# Nanobody design against a DUF5340 domain-containing protein

The starting design is a 119-residue nanobody set against a mostly helical surface of its target, a DUF5340 domain-containing protein from Acaryochloridaceae. Nothing is measured in a lab: structures and outcomes alike are computed.

Target: MGIVPLPSHVHYKVLLQILERQTLPSLNPMSGEYAQAQQVVVSLRKALAHQKNLEDQCHRLERRVEHRWFLNDAPTPEQPN

Starting design: QVQLVESGGGLVQAGGSLRLSCAASGYTDSIYYMGWYRQAPGKERELVAGIDLRLILTYYADSVKGRFTISRDNAKNTVYLQMNSLKPEDTAVYYCAADDYDIFSLDYWGQGTQVTVSS

The two are predicted to dock like this:
């Protein structure tokens, strides 16, 4: 059984912070665009929760998870968990 | 560091209500997101509700929308989950979680509080 590579949690956090701190404040709160951007935030939070569940499943199966920053085989440096 | 303490869980009949609290303490000035998650026996942990503390943006899982309300009390660094019209499928351990602005920080999690909804 090999390593399970997954995106870094940091990648999710960067996307969420851009949306929450830059995208949403740039939009009219009464607009459809604002509502749609809120749904992107919700979707990313849900996706991260699913990835954490997958990581828990991997740990129960004694499979090693590696968080990747790049699209290569090298392990990523320091990542928050 | 940040510590999260949940309270308010318990046993309740279907159709009943409970209010969960999550009190944050420590270096809380950088916390920008708090959320509630739950995990039922044999199931995966799932997001229930979340709140962005700067934009006052709330969101809910479809399964709880209209029944649960997340809110905050800035004076006490506390987030609440009001749970109404409870169903047996809401039975789970409920966890509070928080993120801060430091994208390299670890997630902060509470110890969990048991909610049991009897039919």

Numbering is sequential along each chain, without an antibody scheme. The binder's CDR3 covers target V10, K13, V14 and Q17, while CDR2 lies along target E20, L24, Q38, V41 and V42. All three CDRs meet target R45, and the framework reaches target N53, D56 and Q57. Each round alters the binder's baseline, the best design so far.

## 1. Y33E

The binder bearing Y33E is predicted to stick to the target about as well as the baseline. In CDR1, Y33 rests against target R45. Glutamate keeps that contact and adds a salt bridge, perhaps just offsetting the lost ring. The baseline stays.

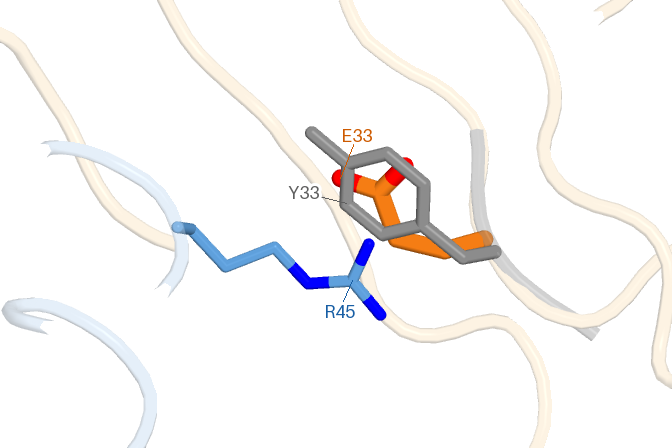
Y33E beside target R45, with the old side chain gray, the new one orange and target residues blue. Only one of the repeated predictions is pictured each time, with dashes for its possible hydrogen bonds; some don't hold up in repeat predictions, and the text doesn't count them.

## 2. L55R and F104V

With L55R and F104V, the binder's predicted hold is weaker, and both are dropped. L55 in CDR2 normally touches target E20 and L24, and F104 in CDR3 meets target V10 and W69. The variant has no reliable pose; either the added charge or the smaller hydrophobic group could be responsible.

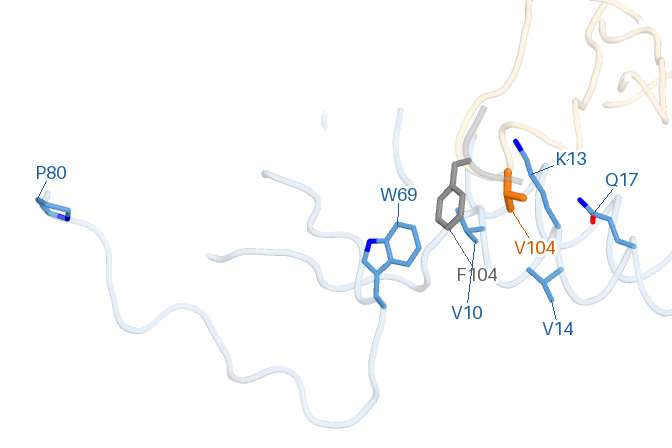
F104V with target V10, K13, V14 and W69.

## 3. Y32F and I103L

The Y32F, I103L variant shows essentially unchanged predicted binding and is not kept. In CDR1, F32 loses tyrosine's hydrogen bond to target R45 but touches E20 as well as Q17. In CDR3, L103 keeps target K13 and V14 but leaves V10. These shifts may balance out.

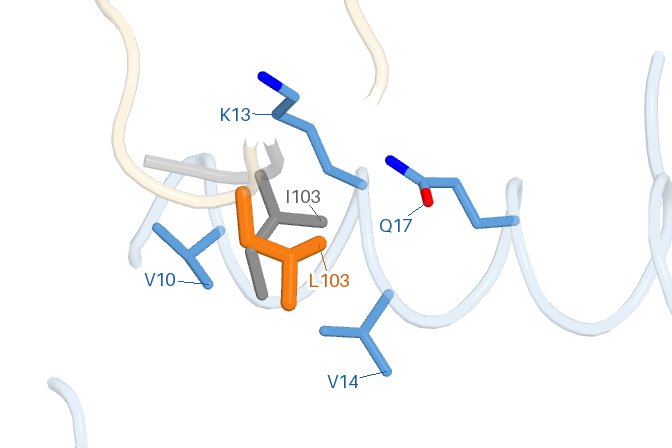
I103L with target V10, K13, V14 and Q17.

## 4. Y33M and D107T

For Y33M with D107T, the predicted consequence is a large loss in binding, and the pair is discarded. Methionine replaces the ring against target R45, and threonine removes the CDR3 charge that pairs with target K13 and K52. With no dependable pose, their effects cannot be separated.

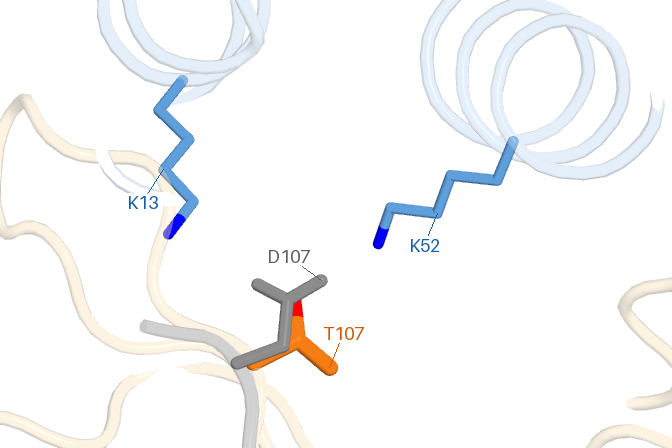
D107T, laid onto the earlier design's pose, with target K13 and K52.

## 5. L106V and D107Q

Once L106V and D107Q are made, the predicted interaction is undermined, so neither is retained. The variant's pose is uncertain. Since L106 in CDR3 has no steady target contact, the likelier cause is that neutral glutamine cannot form D107's salt bridges to target K13 and K52.

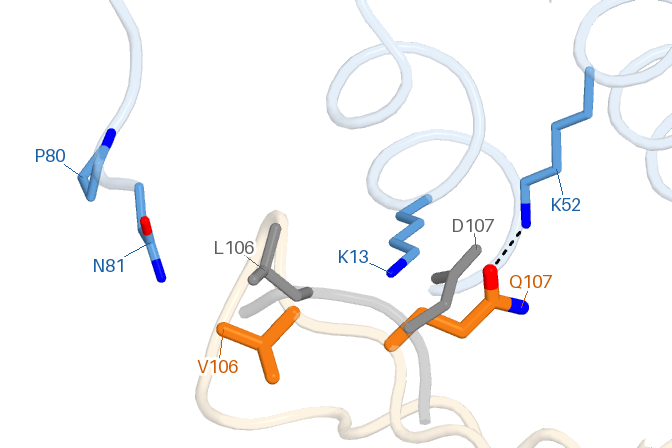
L106V and D107Q with target K13, K52, P80 and N81.

## 6. D99G

The binder bearing D99G is predicted to stick far worse than the baseline, which stands. D99 in CDR3 forms a salt bridge with target R45. Glycine removes that charge and may loosen the loop, either of which could explain why no convincing pose emerges.

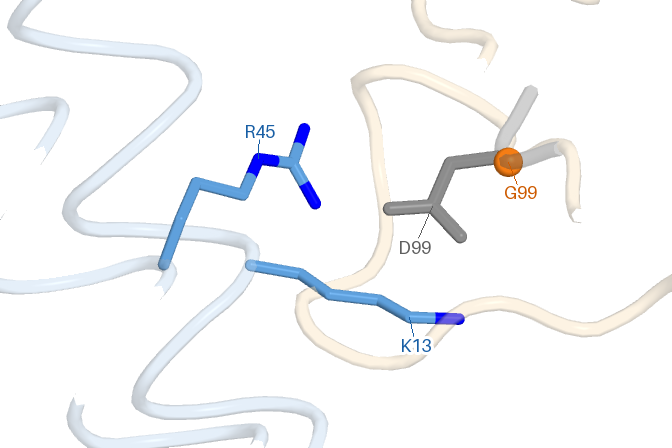
D99G, laid onto the earlier design's pose, with target K13 and R45.

## 7. Y101F and I103L

With Y101F and I103L, the predicted hold is about the same, and the baseline remains. In CDR3, F101 preserves the backbone hydrogen bond to target Q17 and the contact with R21, adding packing against Q17. L103 covers target V10, K13 and V14 as isoleucine does, consistent with conservative substitutions.

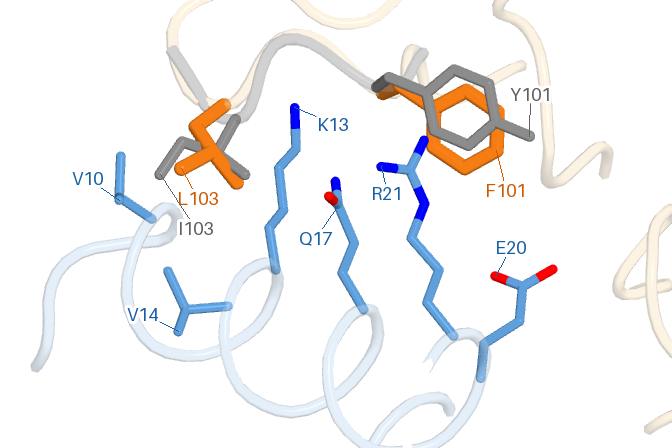
Y101F and I103L with target V10, K13, V14, Q17 and R21.

## 8. Y59R

The Y59R variant shows reduced predicted binding and is set aside. Y59 in CDR2 lies against target V42 and R45, hydrogen bonding to the latter. The variant cannot be placed reliably, but a positive charge beside the target's arginine is plausibly repelled.

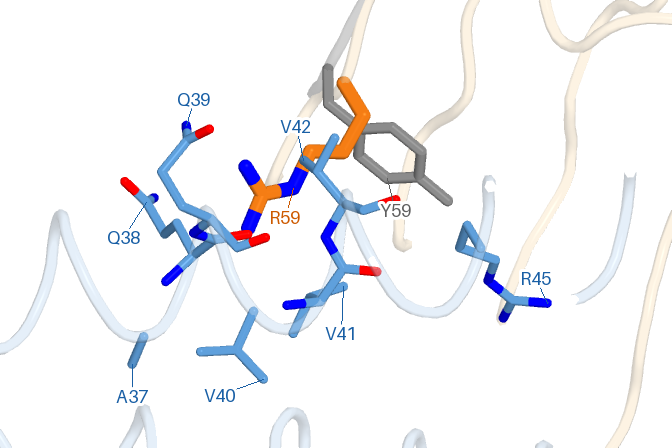
Y59R, laid onto the earlier design's pose, with target V41, V42 and R45.

## 9. D52S and L57I

For D52S with L57I, both in CDR2, the predicted consequence is a gain, and the pair enters the baseline. Serine removes a negative charge near target E20, while I57 exchanges contact with target V41 for L24 and keeps Q38. Binder Y59 now hydrogen bonds to E20. Relieved repulsion is a plausible cause, though neither substitution is tested alone.

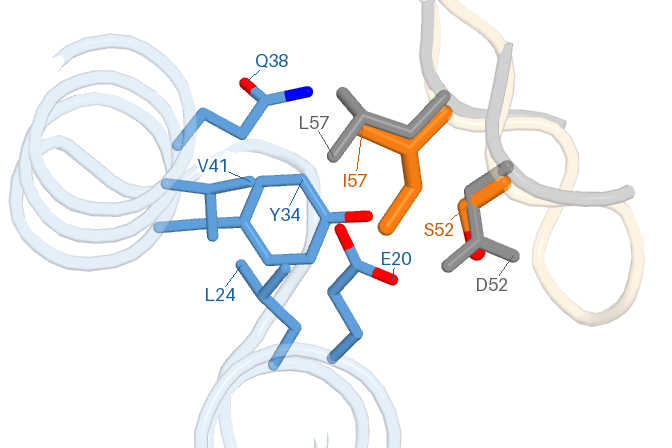
D52S and L57I with target E20, L24, Q38 and V41.

## 10. D99E

Once D99E is made, the predicted interaction is strengthened, and it is carried forward. Glutamate keeps the salt bridge to target R45 and also touches K13. Together with the glycine result, this suggests the position needs an acid and benefits from extra reach.

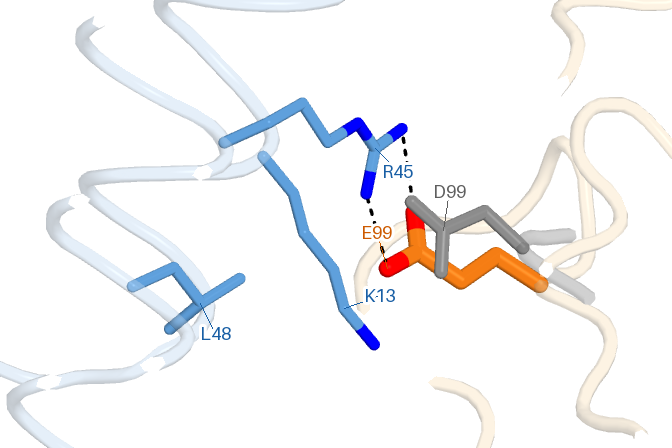
D99E with target K13, R45 and L48.

## 11. Y101Q

The binder bearing Y101Q is predicted to stick about as well as the baseline, which is retained. Glutamine gives up the ring's contact with target R21, but the hydrogen bond to Q17 survives because it comes from the backbone. The ring appears dispensable.

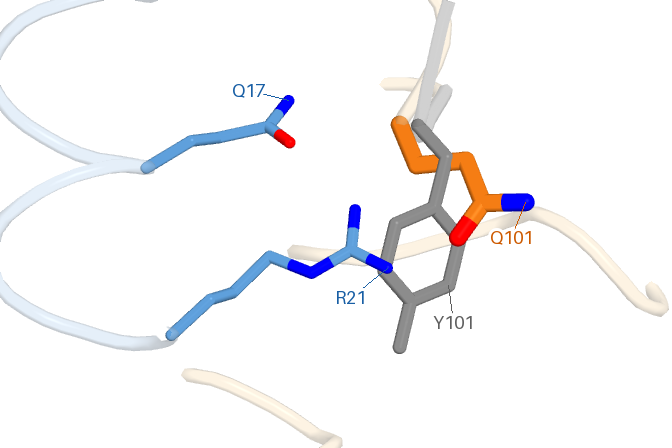
Y101Q with target Q17 and R21.

## 12. R54E and L106H

With R54E and L106H, the predicted hold is essentially unchanged, and neither is adopted. R54 in CDR2 sits near the like-charged target R21, yet glutamate finds no lasting partner there. Position 106 still makes no steady contact, so both sites seem peripheral.

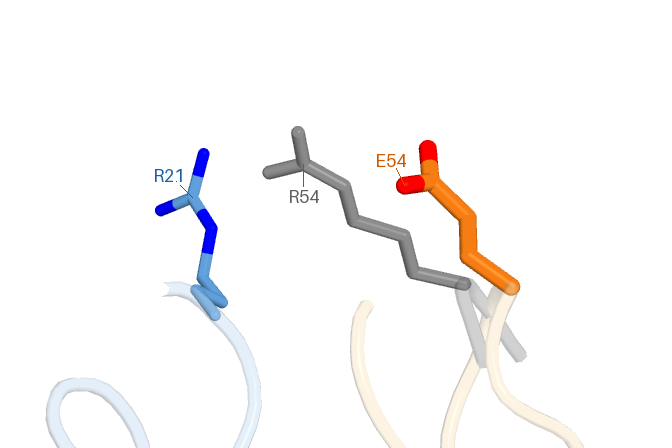
R54E with target R21.

## 13. Y59V

The Y59V variant shows improved predicted binding and becomes the baseline. Valine loses tyrosine's contacts with target E20 and V41, keeps V42 and R45, and adds K46. Binder S52 takes up hydrogen bonding to E20, and the binder's framework R45 pairs with target D56. A compact hydrophobic side chain may let the surfaces settle together better.

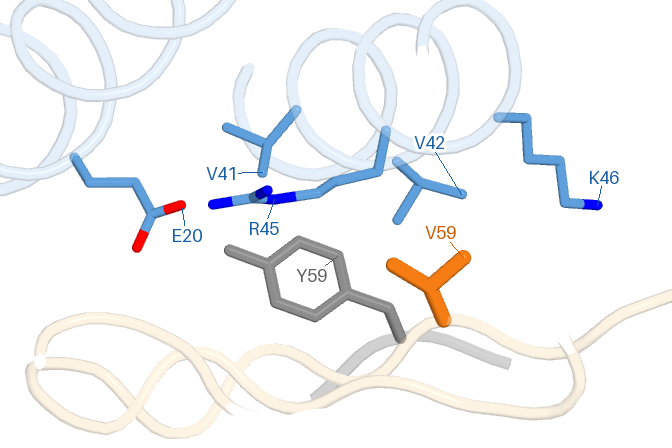
Y59V with target E20, V41, V42, R45 and K46.

## 14. R54G and Y101F

For R54G with Y101F, the prediction is no real difference in binding, and the baseline stays. Glycine removes the positive charge near target R21, while F101 reproduces tyrosine's contacts with target Q17 and R21. That nearby charge apparently costs little.

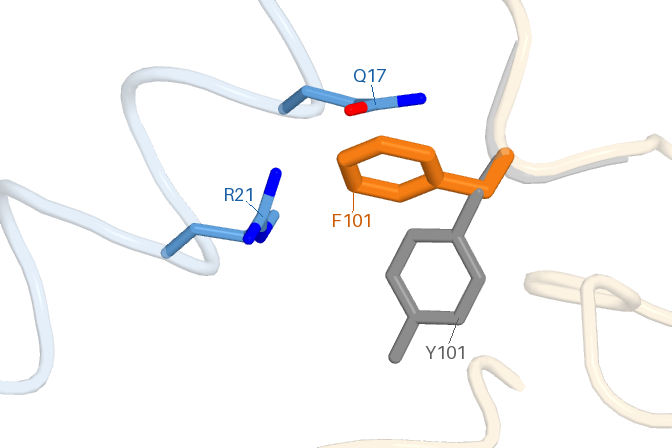
Y101F with target Q17 and R21.

## 15. Y33F

Once Y33F is made, the predicted interaction is severely undermined, and the substitution is rejected. Phenylalanine still rests against target R45, but neighboring binder Y32 loses its hydrogen bond to target E20 and its packing against E20 and R21. Since glutamate is tolerated earlier, a polar tip at 33 may help position CDR1, though the contacts do not show how.

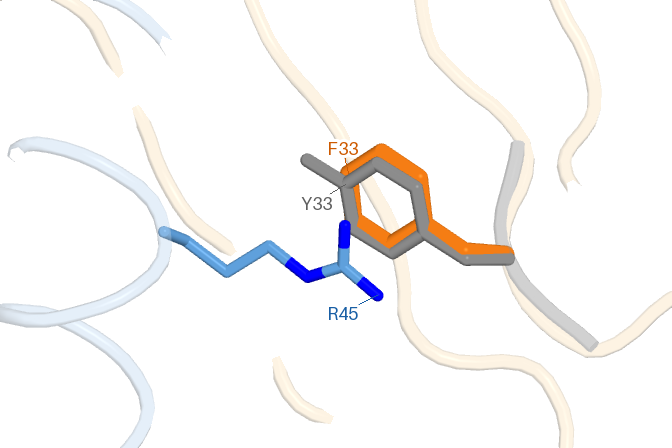
Y33F with target R45.

## 16. L55T and Y101Q

The binder bearing L55T and Y101Q is predicted to stick better than the baseline, and both are kept. T55 gives up target L24 but hydrogen bonds to E20, while Q101 gains a hydrogen bond to target R21. Y101Q alone is neutral on an earlier baseline, which hints at threonine or the combination without settling the credit.

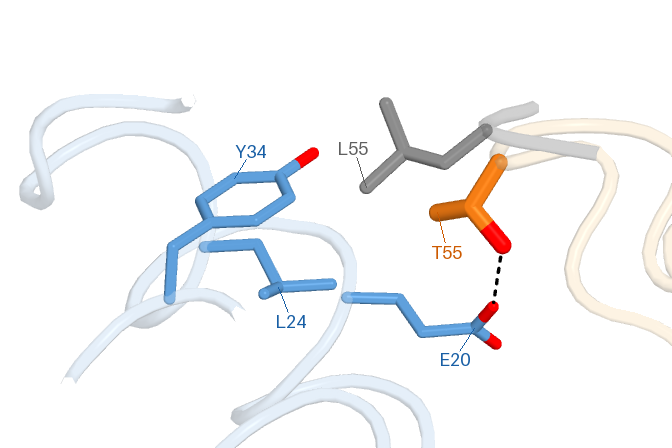
L55T with target E20, L24 and Y34.

## 17. F104L and S105T

With F104L and S105T, the predicted hold is weaker, and both are dropped. L104 keeps target V10 and picks up K13 but loses W69, while T105 only grazes V10. Binder I103 also leaves target V10 and K13. As with F104V, losing the aromatic ring may hurt, but neither substitution at 104 is isolated.

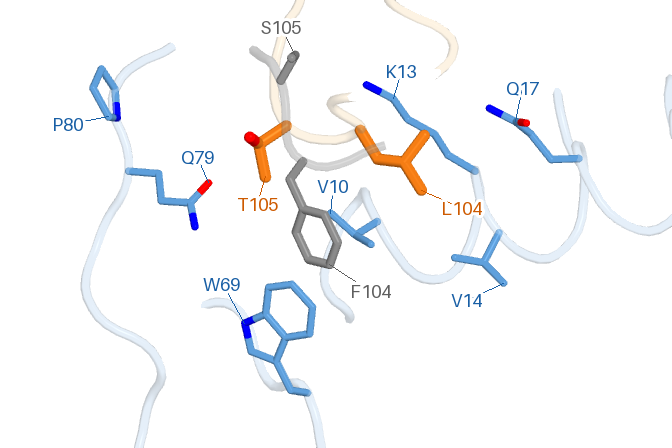
F104L and S105T with target V10, K13, V14 and W69.

## 18. I57P

The I57P variant shows greatly reduced predicted binding and is not kept. Isoleucine sits against target Q38 and V41, whereas proline reaches only V41. Proline also constrains the backbone and lacks an amide hydrogen, so it may distort CDR2.

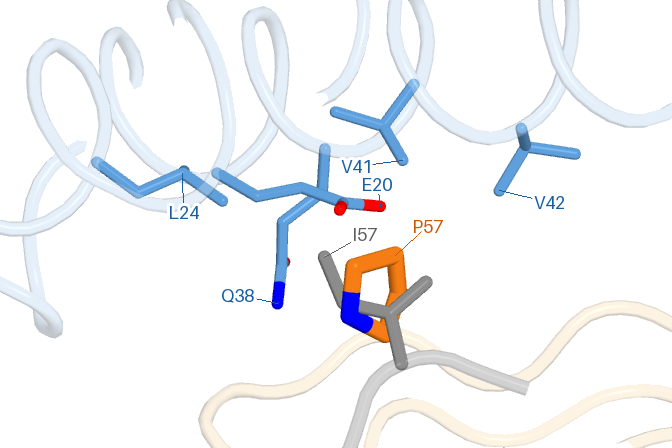
I57P with target L24, Q38, V41 and V42.

## What this target wants from a binder

The best design comes from round 16 and carries D52S, L55T, L57I, Y59V, D99E and Y101Q. It is predicted to bind far better than the start, with a confidently modelled interface.

Final design: QVQLVESGGGLVQAGGSLRLSCAASGYTDSIYYMGWYRQAPGKERELVAGISLRTIITVYADSVKGRFTISRDNAKNTVYLQMNSLKPEDTAVYYCAAEDQDIFSLDYWGQGTQVTVSS

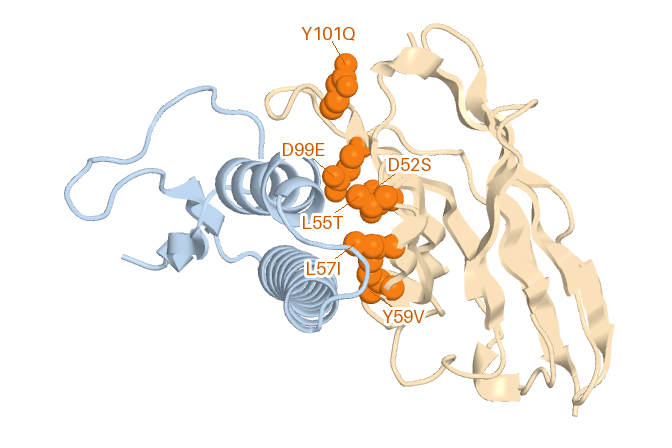
The whole final complex, with the target pale blue, the binder pale orange and side chains that differ from the start as orange spheres.

The predictions favor acids facing the target's basic residues: binder E99 at target R45, and binder D107 at target K13 and K52. Around target E20 they favor neutral hydrogen-bond donors, supplied by binder Y32, S52 and T55, although the last two arrive in paired substitutions.

Branched hydrophobic side chains at binder 57 and 59 suit the stretch from target Q38 to K46. Binder 103 takes isoleucine or leucine over target V10 and V14, and F104 probably needs its ring against target W69. Binder 33 accepts tyrosine or glutamate, while 54, 101 and 106 appear more permissive.

The predictions argue against glycine at binder 99, arginine at 59, proline at 57 and phenylalanine at 33, and more tentatively against neutralizing 107 or shrinking 104.